# Reading a nanobody interface on an NTF2 fold immunity protein

The surface covered by this binder was mostly helical, with a loop and strand residues at its edge. It belonged to an NTF2 fold immunity protein from Pseudomonadota, and the binder was a 113-residue nanobody. All structures and binding effects described here were predicted by computation, not measured in a laboratory.

Target sequence: MTPAERLTAFIADMLQWEVSLDEQRRAQKGAHDSSLIEQINKEAREKLGRIFSDHLSASAIATKAQSRLDLLNTGRPPEFAQQVLADTESHTGKTTYIETFREKGHLAPRRRYALVMENDEPKIDAVYAWRDSAGQWAKQDSI

Starting nanobody: QVQLQESGGGLVQPGGSLRLSCAASGTISSIWFLGWYRQAPGKERELVASIVNDGRTVYAESVEGRFTISRDNVKNTLYLQMNSLKPEDTAMYYCRDLFTNSWGQGTQVTVSS

Co-folded model of the target and the binder:
């Protein structure tokens, strides 16, 4: 599996997770059954944990996964409706960088993912957002 | 969801060893992201080591080569083997499950001559 294939699979899995959770939450709109809402969140968190285990580096899980696992945040339009720009792939030391782009409803449409090798598999280690005001990439605290 | 209880802390001389344990109970998921954190007086809590459910590990640079994280899935217990202890390792040590964002109450490790 190449770094670009890894990133593409991660973005696809996250998009499916995001849209599915949003649909489940909407289907329960107006329901006051807290146990059903808790079950939806539990299943979404378990699925997200599997996605992170499959695609993230051990370091990214340890330092950048917690907020997403806690909040289970979803967007409209979806945050992970991202286009992977494979022609932007670059290498610095042991790290591969690949950019993504998203247009609809986003303040920071350009992102860059860092990938590292773990056990001969590319894993997502960090994400950066382009900051127009600073003219530089800013490492994000959360994936 | 998950309840975590640390044990194995204590007073030890520089160069000594300790083994911390963290027993997990309650509603335990098949997906676990377990870690050890520490907080020295006047400092922020910091990651010491963590282990992914597939066995991959990460260590803080300051402890790499000296500490070993492991888990026993039968006993639902997380371990931290701490060797070659230094005074700067003195801290309250906490067990955490990142999946549920659950913390133990901590166990004190004191390294002094």
């Amino acid at each position: 599996m190449t770094p670009a294939e890894r990133l593409t699979a991660f973005i696809a899995d996250m998009l499916q997770w995001e849209v599915s959770l949003d649909e489940q939450r909407r289907a329960q709109k107006g329901a006051h059954d807290s146990s059903l809402i808790e079950q939806i969140n539990k299943e979404a968190r378990e699925k997200l944990g599997r996605i992170f285990s499959d695609h993230l580096s051990a370091s990214a899980i340890a330092t950048k996964a917690q907020s997403r696992l806690d909040l289970l945040n979803t967007g409209r339009p979806p945050e992970f409706a991202q286009q992977v720009l494979a022609d932007t792939e670059s290498h610095t030391g042991k790290t591969t960088y690949i950019e993504t782009f998203r247009e609809k409803g986003h303040l920071a449409p350009r992102r860059r993912y860092a990938l590292v090798m773990e056990n001969d598999e590319p894993k997502i280690d960090a994400v950066y957002a382009w900051r127009d005001s600073a003219g530089q990439w800013a490492k994000q605290d959360s994936i | 969801q998950v309840q975590l209880q640390e044990s194995g802390g204590g007073l030890v001389q520089p160069g000594g060893s300790l083994r911390l344990s963290c027993a997990a109970s309650g509603t335990i998921s098949s997906i676990w992201f377990l870690g050890w954190y520490r907080q020295a007086p006047g400092k922020e809590r910091e990651l010491v080591a963590s282990i992914v459910n597939d066995g991959r590990t990460v260590y803080a640079e300051s402890v790499e080569g000296r500490f070993t994280i492991s888990r026993d899935n039968v006993k639902n217990t997380l371990y931290l083997q701490m060797n070659s202890l230094k005074p700067e390792d003195t801290a309250m040590y906490y067990c955490r499950d990142l999946f549920t964002n659950s913390w133990g109450q901590g166990t004190q490790v004191t390294v002094s001559s």

Numbering runs sequentially along each chain, without an antibody scheme. The nanobody's CDR1 loop lay against target Gly49, Arg50, Ser53, Ile61 and Leu69. CDR2 covered the region around target Ala58 and reached Glu118, while CDR3 met helical target residues including Arg45, Glu46 and Gln66. Each step modified the current lead, initially the starting nanobody.

## Step 1: Leu98 to His

Binder Leu98, in CDR3, rested on target Ala62 and hydrogen-bonded through its backbone to target Gln66. Histidine was predicted to destabilize the complex and was dropped.

It kept the backbone bond and added another to target Gln66, but the Ala62 contact disappeared, as did binder Arg96's bond to Gln66. Despite new CDR1 contacts, exchanging nonpolar packing for a competing polar group was probably a poor trade.

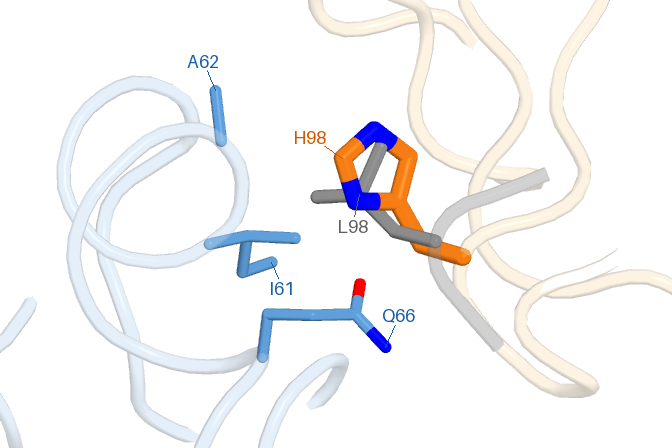
Leu98 to His near target Ile61, Ala62 and Gln66, with the old side chain gray, the new one orange and target residues blue. Here and below, any dashes link polar atoms that lie close in one sampled model; the text follows the consensus of the predictions, so the two can differ.

## Step 2: Ile31 to Pro

Binder Ile31, in CDR1, lay against target Gly49 and Arg50. With proline, predicted affinity was lower than the current lead's, so isoleucine stayed.

Proline made no lasting contact, and binder Asn101 lost its hydrogen bond to target Asp70. Proline restricts the backbone and may have distorted the loop.

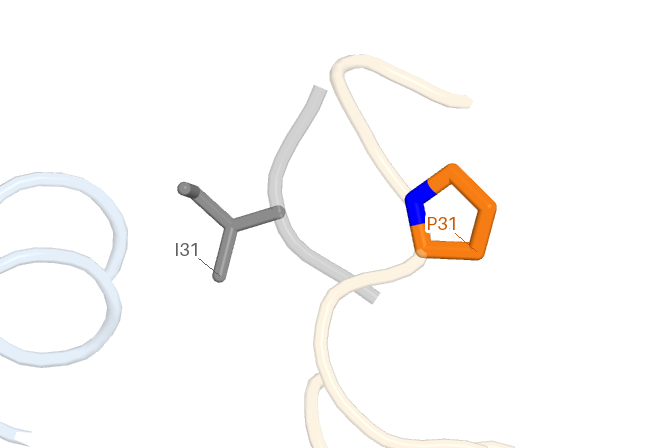
Ile31 to Pro, with the old binder overlaid on the new pose and no target residue near enough to draw.

## Step 3: Asp54 to Tyr

Binder Asp54, in CDR2, only grazed target Ser53. All told, the tyrosine variant was predicted to bind much more weakly and was discarded.

It could not be placed reliably on the target, so contacts offered no explanation.

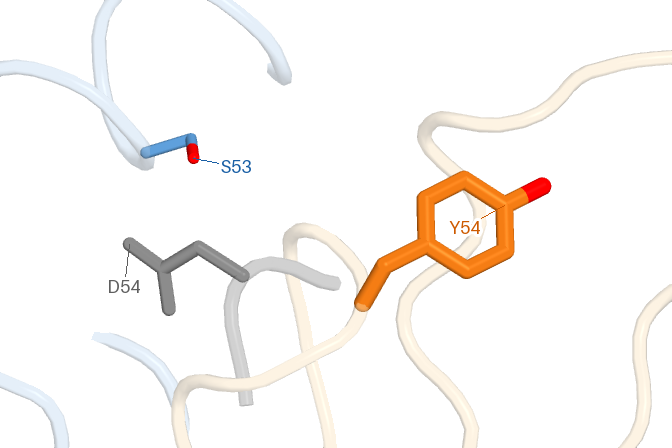
Asp54 to Tyr beside target Ser53.

## Step 4: Arg56 to Leu

Binder Arg56, in CDR2, hydrogen-bonded to the backbone of target Ser53 and Leu56. It also leaned on target Glu118 and formed a salt bridge with it, though close to the like charge of target Lys123. Calculations indicated that leucine strongly disfavored complex formation, and arginine stayed.

No dependable binding arrangement emerged. Leucine's side chain has neither charge nor hydrogen-bond donors, so the substitution probably removed an anchor.

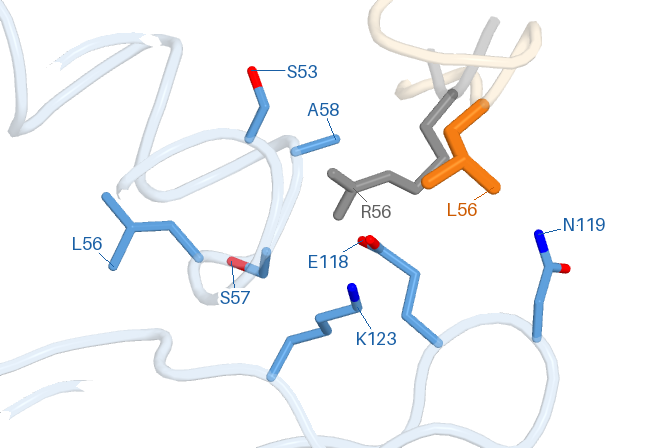
Arg56 to Leu among target Ser53, Leu56, Glu118 and Lys123.

## Step 5: Thr27 to Asp and Phe33 to His

In CDR1, binder Thr27 had no persistent partner, whereas Phe33 touched target Gly49, Ser53, Ile61 and Leu69. With aspartate and histidine in their places, predicted binding strength shrank sharply, and neither was kept.

Asp27 formed a salt bridge with target Lys42, and binder Leu98 reached target Leu69, but His33 retained only target Ile61. The smaller, polar ring probably covered this largely nonpolar patch poorly, although neither substitution was tested alone.

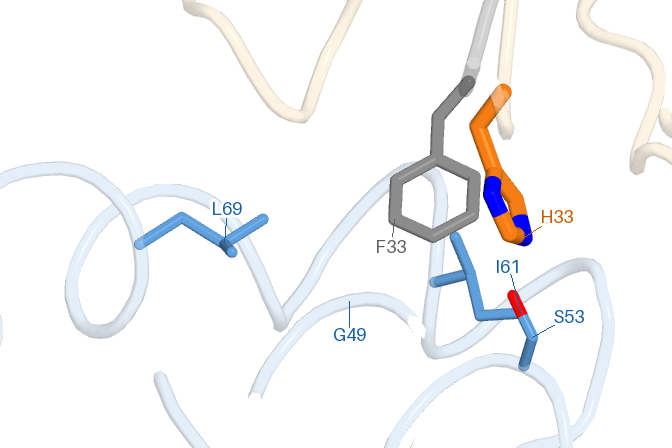
Phe33 to His with target Gly49, Ser53, Ile61 and Leu69.

## Step 6: Phe99 to Arg

Binder Phe99, in CDR3, sat against target Arg45, Glu46 and Leu69. Carrying arginine there, the modelled complex appeared less stable than with the current lead, which stood.

Arg99 traded that packing for a salt bridge to target Glu46, and binder Val58 slipped off target Ala58. The charge pair apparently did not repay the lost nonpolar contact.

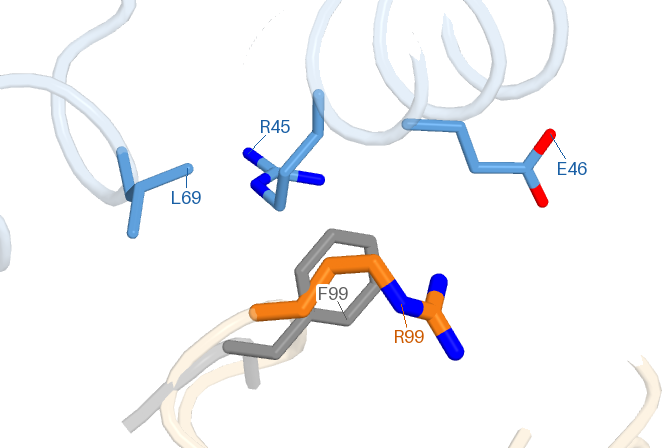
Phe99 to Arg with target Arg45, Glu46 and Leu69.

## Step 7: Phe33 to Trp and Phe99 to Val

Both binder phenylalanines touched target Leu69, with Phe33 extending to target Ile61 and Phe99 to target Arg45 and Glu46. The paired substitutions were predicted to destabilize the complex greatly and were dropped.

Trp33 added contacts with target Phe52 and Ala65 and a hydrogen bond to Ser53. Val99, however, only brushed target Arg45, and binder Asn101 lost its bond to target Asp70. Valine may have been too short, tryptophan too bulky, or both.

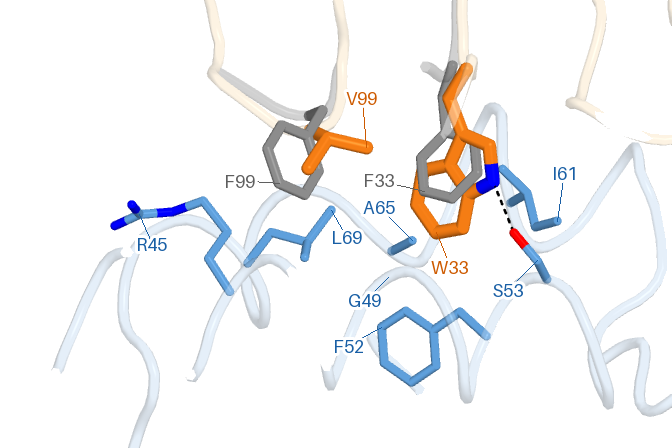
Phe33 to Trp and Phe99 to Val with target Arg45, Phe52, Ser53, Ala65 and Leu69.

## Step 8: Leu98 to Ser and Phe99 to Trp

Binder Leu98 covered target Ala62, and its neighbor Phe99 covered target Arg45, Glu46 and Leu69. The double variant's computed affinity was far lower, leaving the current lead in place.

Ser98 kept the backbone bond to target Gln66, and Trp99 still met target Arg45 and Glu46. Their contacts with target Ala62 and Leu69 vanished, along with binder Asn101's bond to target Asp70. CDR3 probably fitted less well, but the two effects could not be separated.

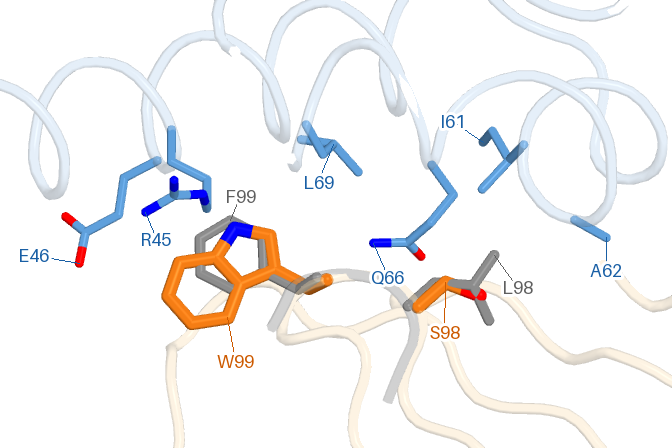
Leu98 to Ser and Phe99 to Trp with target Arg45, Glu46, Ala62, Gln66 and Leu69.

## Step 9: Ser50 to Val

Binder Ser50, in CDR2, scarcely reached target Ala62. Overall, the valine variant was predicted to bind more strongly and became the current lead.

Val50 settled against target Ala62, whose methyl group likely suited a nonpolar partner better than a hydroxyl. Binder Trp32 also gained contacts with target Gly49 and Ser53 and a hydrogen bond to Glu46, while binder Arg96 stopped packing against target Gln66.

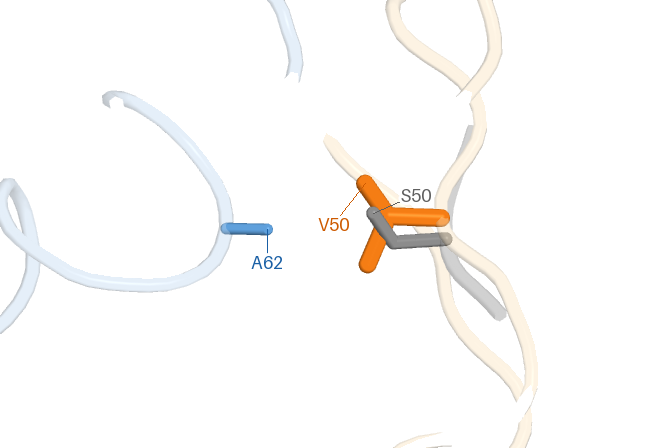
Ser50 to Val beside target Ala62.

## Step 10: Arg56 to Leu and Arg96 to Ser

Binder Arg56 held the target's backbone and Glu118, while binder Arg96, in CDR3, hydrogen-bonded to target Gln66. By calculation, replacing both strongly disfavored complex formation, and the pair was rejected.

The variant's position on the target was uncertain. Losing Arg56 could have sufficed, given step 4, so the effect of Ser96 remained unknown.

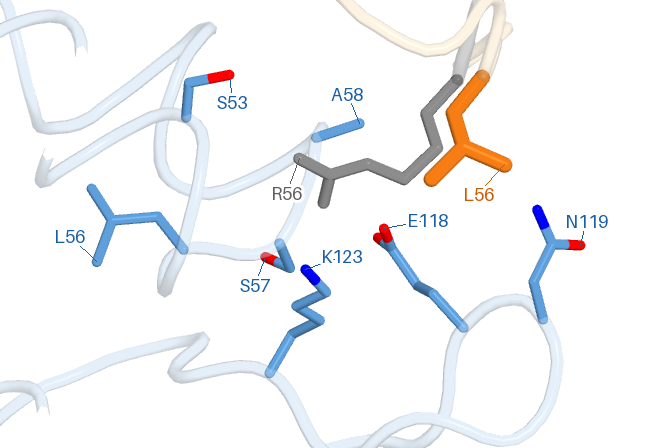
Arg56 to Leu with target Ser53, Leu56, Glu118 and Lys123.

## Step 11: Ser30 to Gly and Arg56 to Leu

Binder Ser30, in CDR1, lightly touched target Glu46, and binder Arg56 made its backbone bonds and salt bridge. With glycine and leucine, expected binding strength fell steeply, and neither was carried forward.

Gly30 had no stable contact, and binder Leu56 merely skimmed target Ala58, Glu118 and Asn119. Binder Trp32 lost its hold on target Glu46, Gly49 and Arg50, although binder Ile31 regained Gly49. The missing arginine bonds were again a likely cause, with glycine's share unresolved.

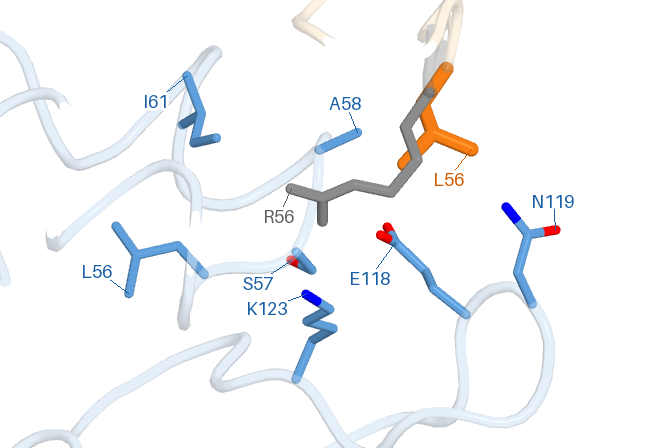
Arg56 to Leu with target Ala58, Glu118 and Asn119.

## Step 12: Asn53 to Asp

Binder Asn53, in CDR2, hydrogen-bonded to target Ser53. With aspartate, the modelled complex appeared about as stable as before, and the current lead was retained.

The bond survived, probably because both similarly shaped side chains can accept a hydrogen bond. The added charge brought no evident benefit.

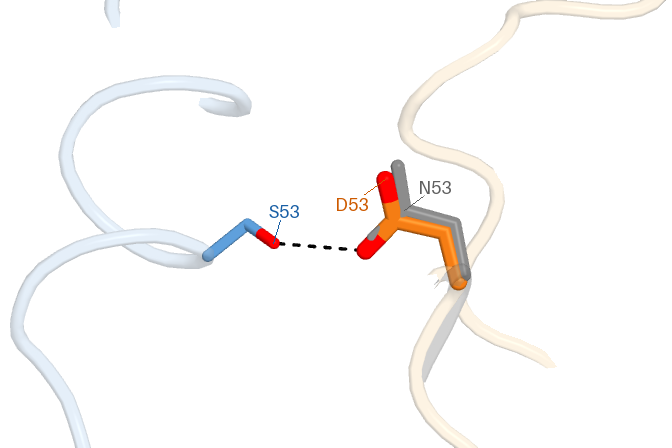
Binder Asn53 to Asp beside target Ser53.

## Step 13: Thr57 to Ile and Val58 to Tyr

In CDR2, binder Thr57 grazed target Ala58, and binder Val58 rested on target Ala58 and Ser59. Together, the substitutions were predicted to stabilize the complex, and both entered the current lead.

Ile57 remained marginal, but Tyr58 stretched across target Ala58, Ser59, Ala62 and Thr63. Binder framework residue Leu47 also met target Ala62, while binder Ile31 replaced Trp32 on target Gly49 and Arg50. The broad ring lying along the helix plausibly helped, though its effect was not isolated here.

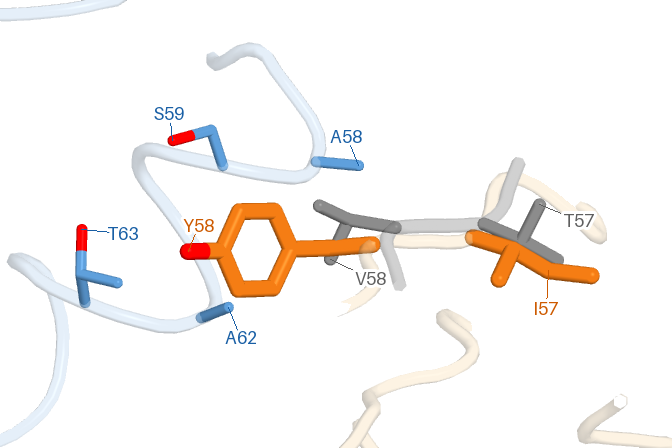
Thr57 to Ile and Val58 to Tyr with target Ala58, Ser59, Ala62 and Thr63.

## Step 14: Tyr58 to Leu

Binder Tyr58 spanned the target helix from Ala58 to Thr63. All told, the leucine variant was predicted to bind far more weakly, so tyrosine stayed.

Leucine reached only target Ala58 and Ser59, as valine had, and binder Leu47 left target Ala62. Gains elsewhere did not compensate, supporting the inference that tyrosine's longer reach mattered.

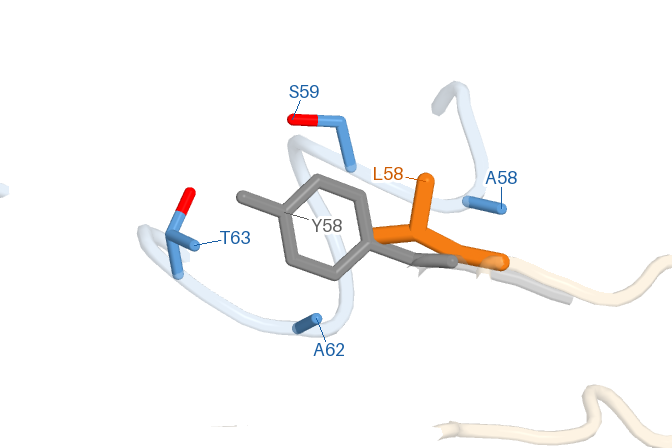
Tyr58 to Leu with target Ala58, Ser59, Ala62 and Thr63.

## Step 15: Arg56 to Leu

Now alongside Ile57 and Tyr58, binder Arg56 still linked target Glu118 with the backbone of target Ser53 and Leu56. Calculations indicated that leucine heavily disfavored complex formation, and it was rejected.

No reliable placement was found, suggesting that the added packing nearby could not replace arginine's polar bonds.

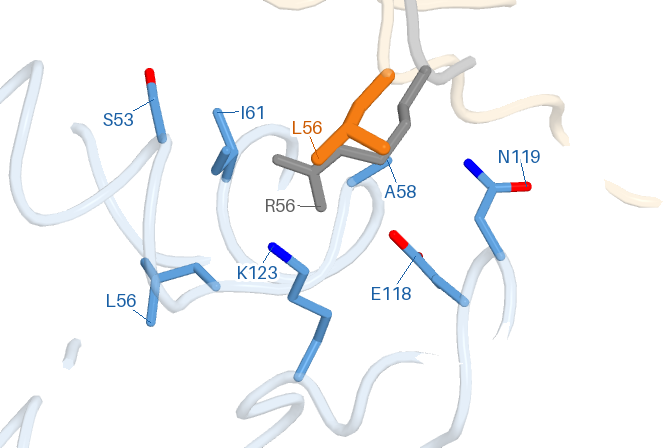
Arg56 to Leu with target Ser53, Leu56, Ile61, Glu118 and Lys123.

## Step 16: Phe99 to Leu

In the current lead, binder Phe99 contacted target Arg45, Glu46, Gly49 and Leu69. For the leucine variant, predicted binding strength grew, and the substitution was kept.

Leu99 touched only target Arg45 and Glu46, while binder Trp32 took over target Gly49 and Arg50 from binder Ile31 and also met target Ser53. The smaller side chain may have let CDR1 settle differently, but the contacts alone did not explain the gain.

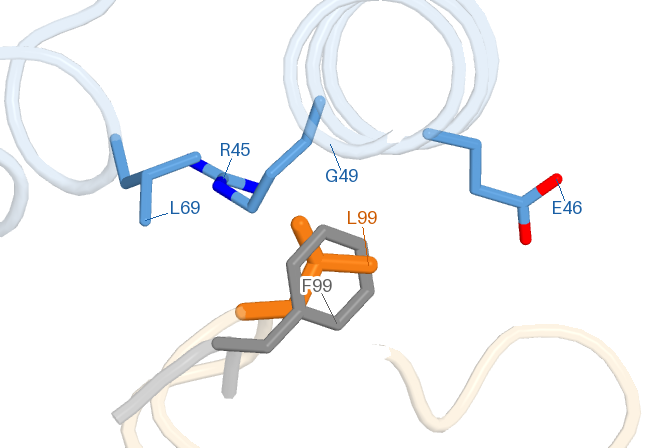
Phe99 to Leu with target Arg45, Glu46, Gly49 and Leu69.

## The resulting design

The best design combined Ser50 to Val, Thr57 to Ile, Val58 to Tyr and Phe99 to Leu. It was predicted to bind far better than the starting nanobody, with a confidently modelled interface.

Final nanobody: QVQLQESGGGLVQPGGSLRLSCAASGTISSIWFLGWYRQAPGKERELVAVIVNDGRIYYAESVEGRFTISRDNVKNTLYLQMNSLKPEDTAMYYCRDLLTNSWGQGTQVTVSS

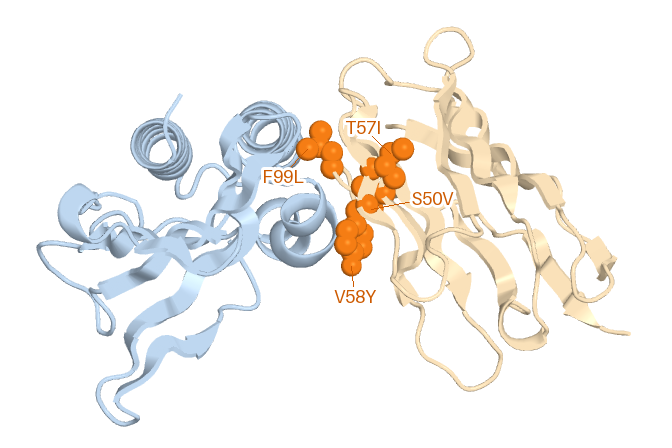
The whole final complex, with the target pale blue, the binder pale orange and side chains differing from the start as orange spheres.

## What this target wants from a binder

The predictions favored a polar anchor beside close, largely nonpolar packing. The anchor was arginine at binder position 56, bonded to the target's backbone and Glu118. For packing, they favored phenylalanine at binder position 33 over target Gly49, Ile61 and Leu69, tyrosine at 58 along the helix, and valine at 50 against target Ala62. In CDR3, they preferred leucine at both 98, whose backbone bonded to target Gln66, and 99, facing target Arg45 and Glu46.

The predictions argued against leucine at binder positions 56 and 58, proline at 31, tyrosine at 54, histidine at 98 and arginine at 99. Histidine or tryptophan at 33, serine at 98, and valine or tryptophan at 99 also fared poorly, though each was tried only with another substitution. Variants that gave up side-chain packing for a new salt bridge or hydrogen bond were repeatedly predicted to bind more weakly.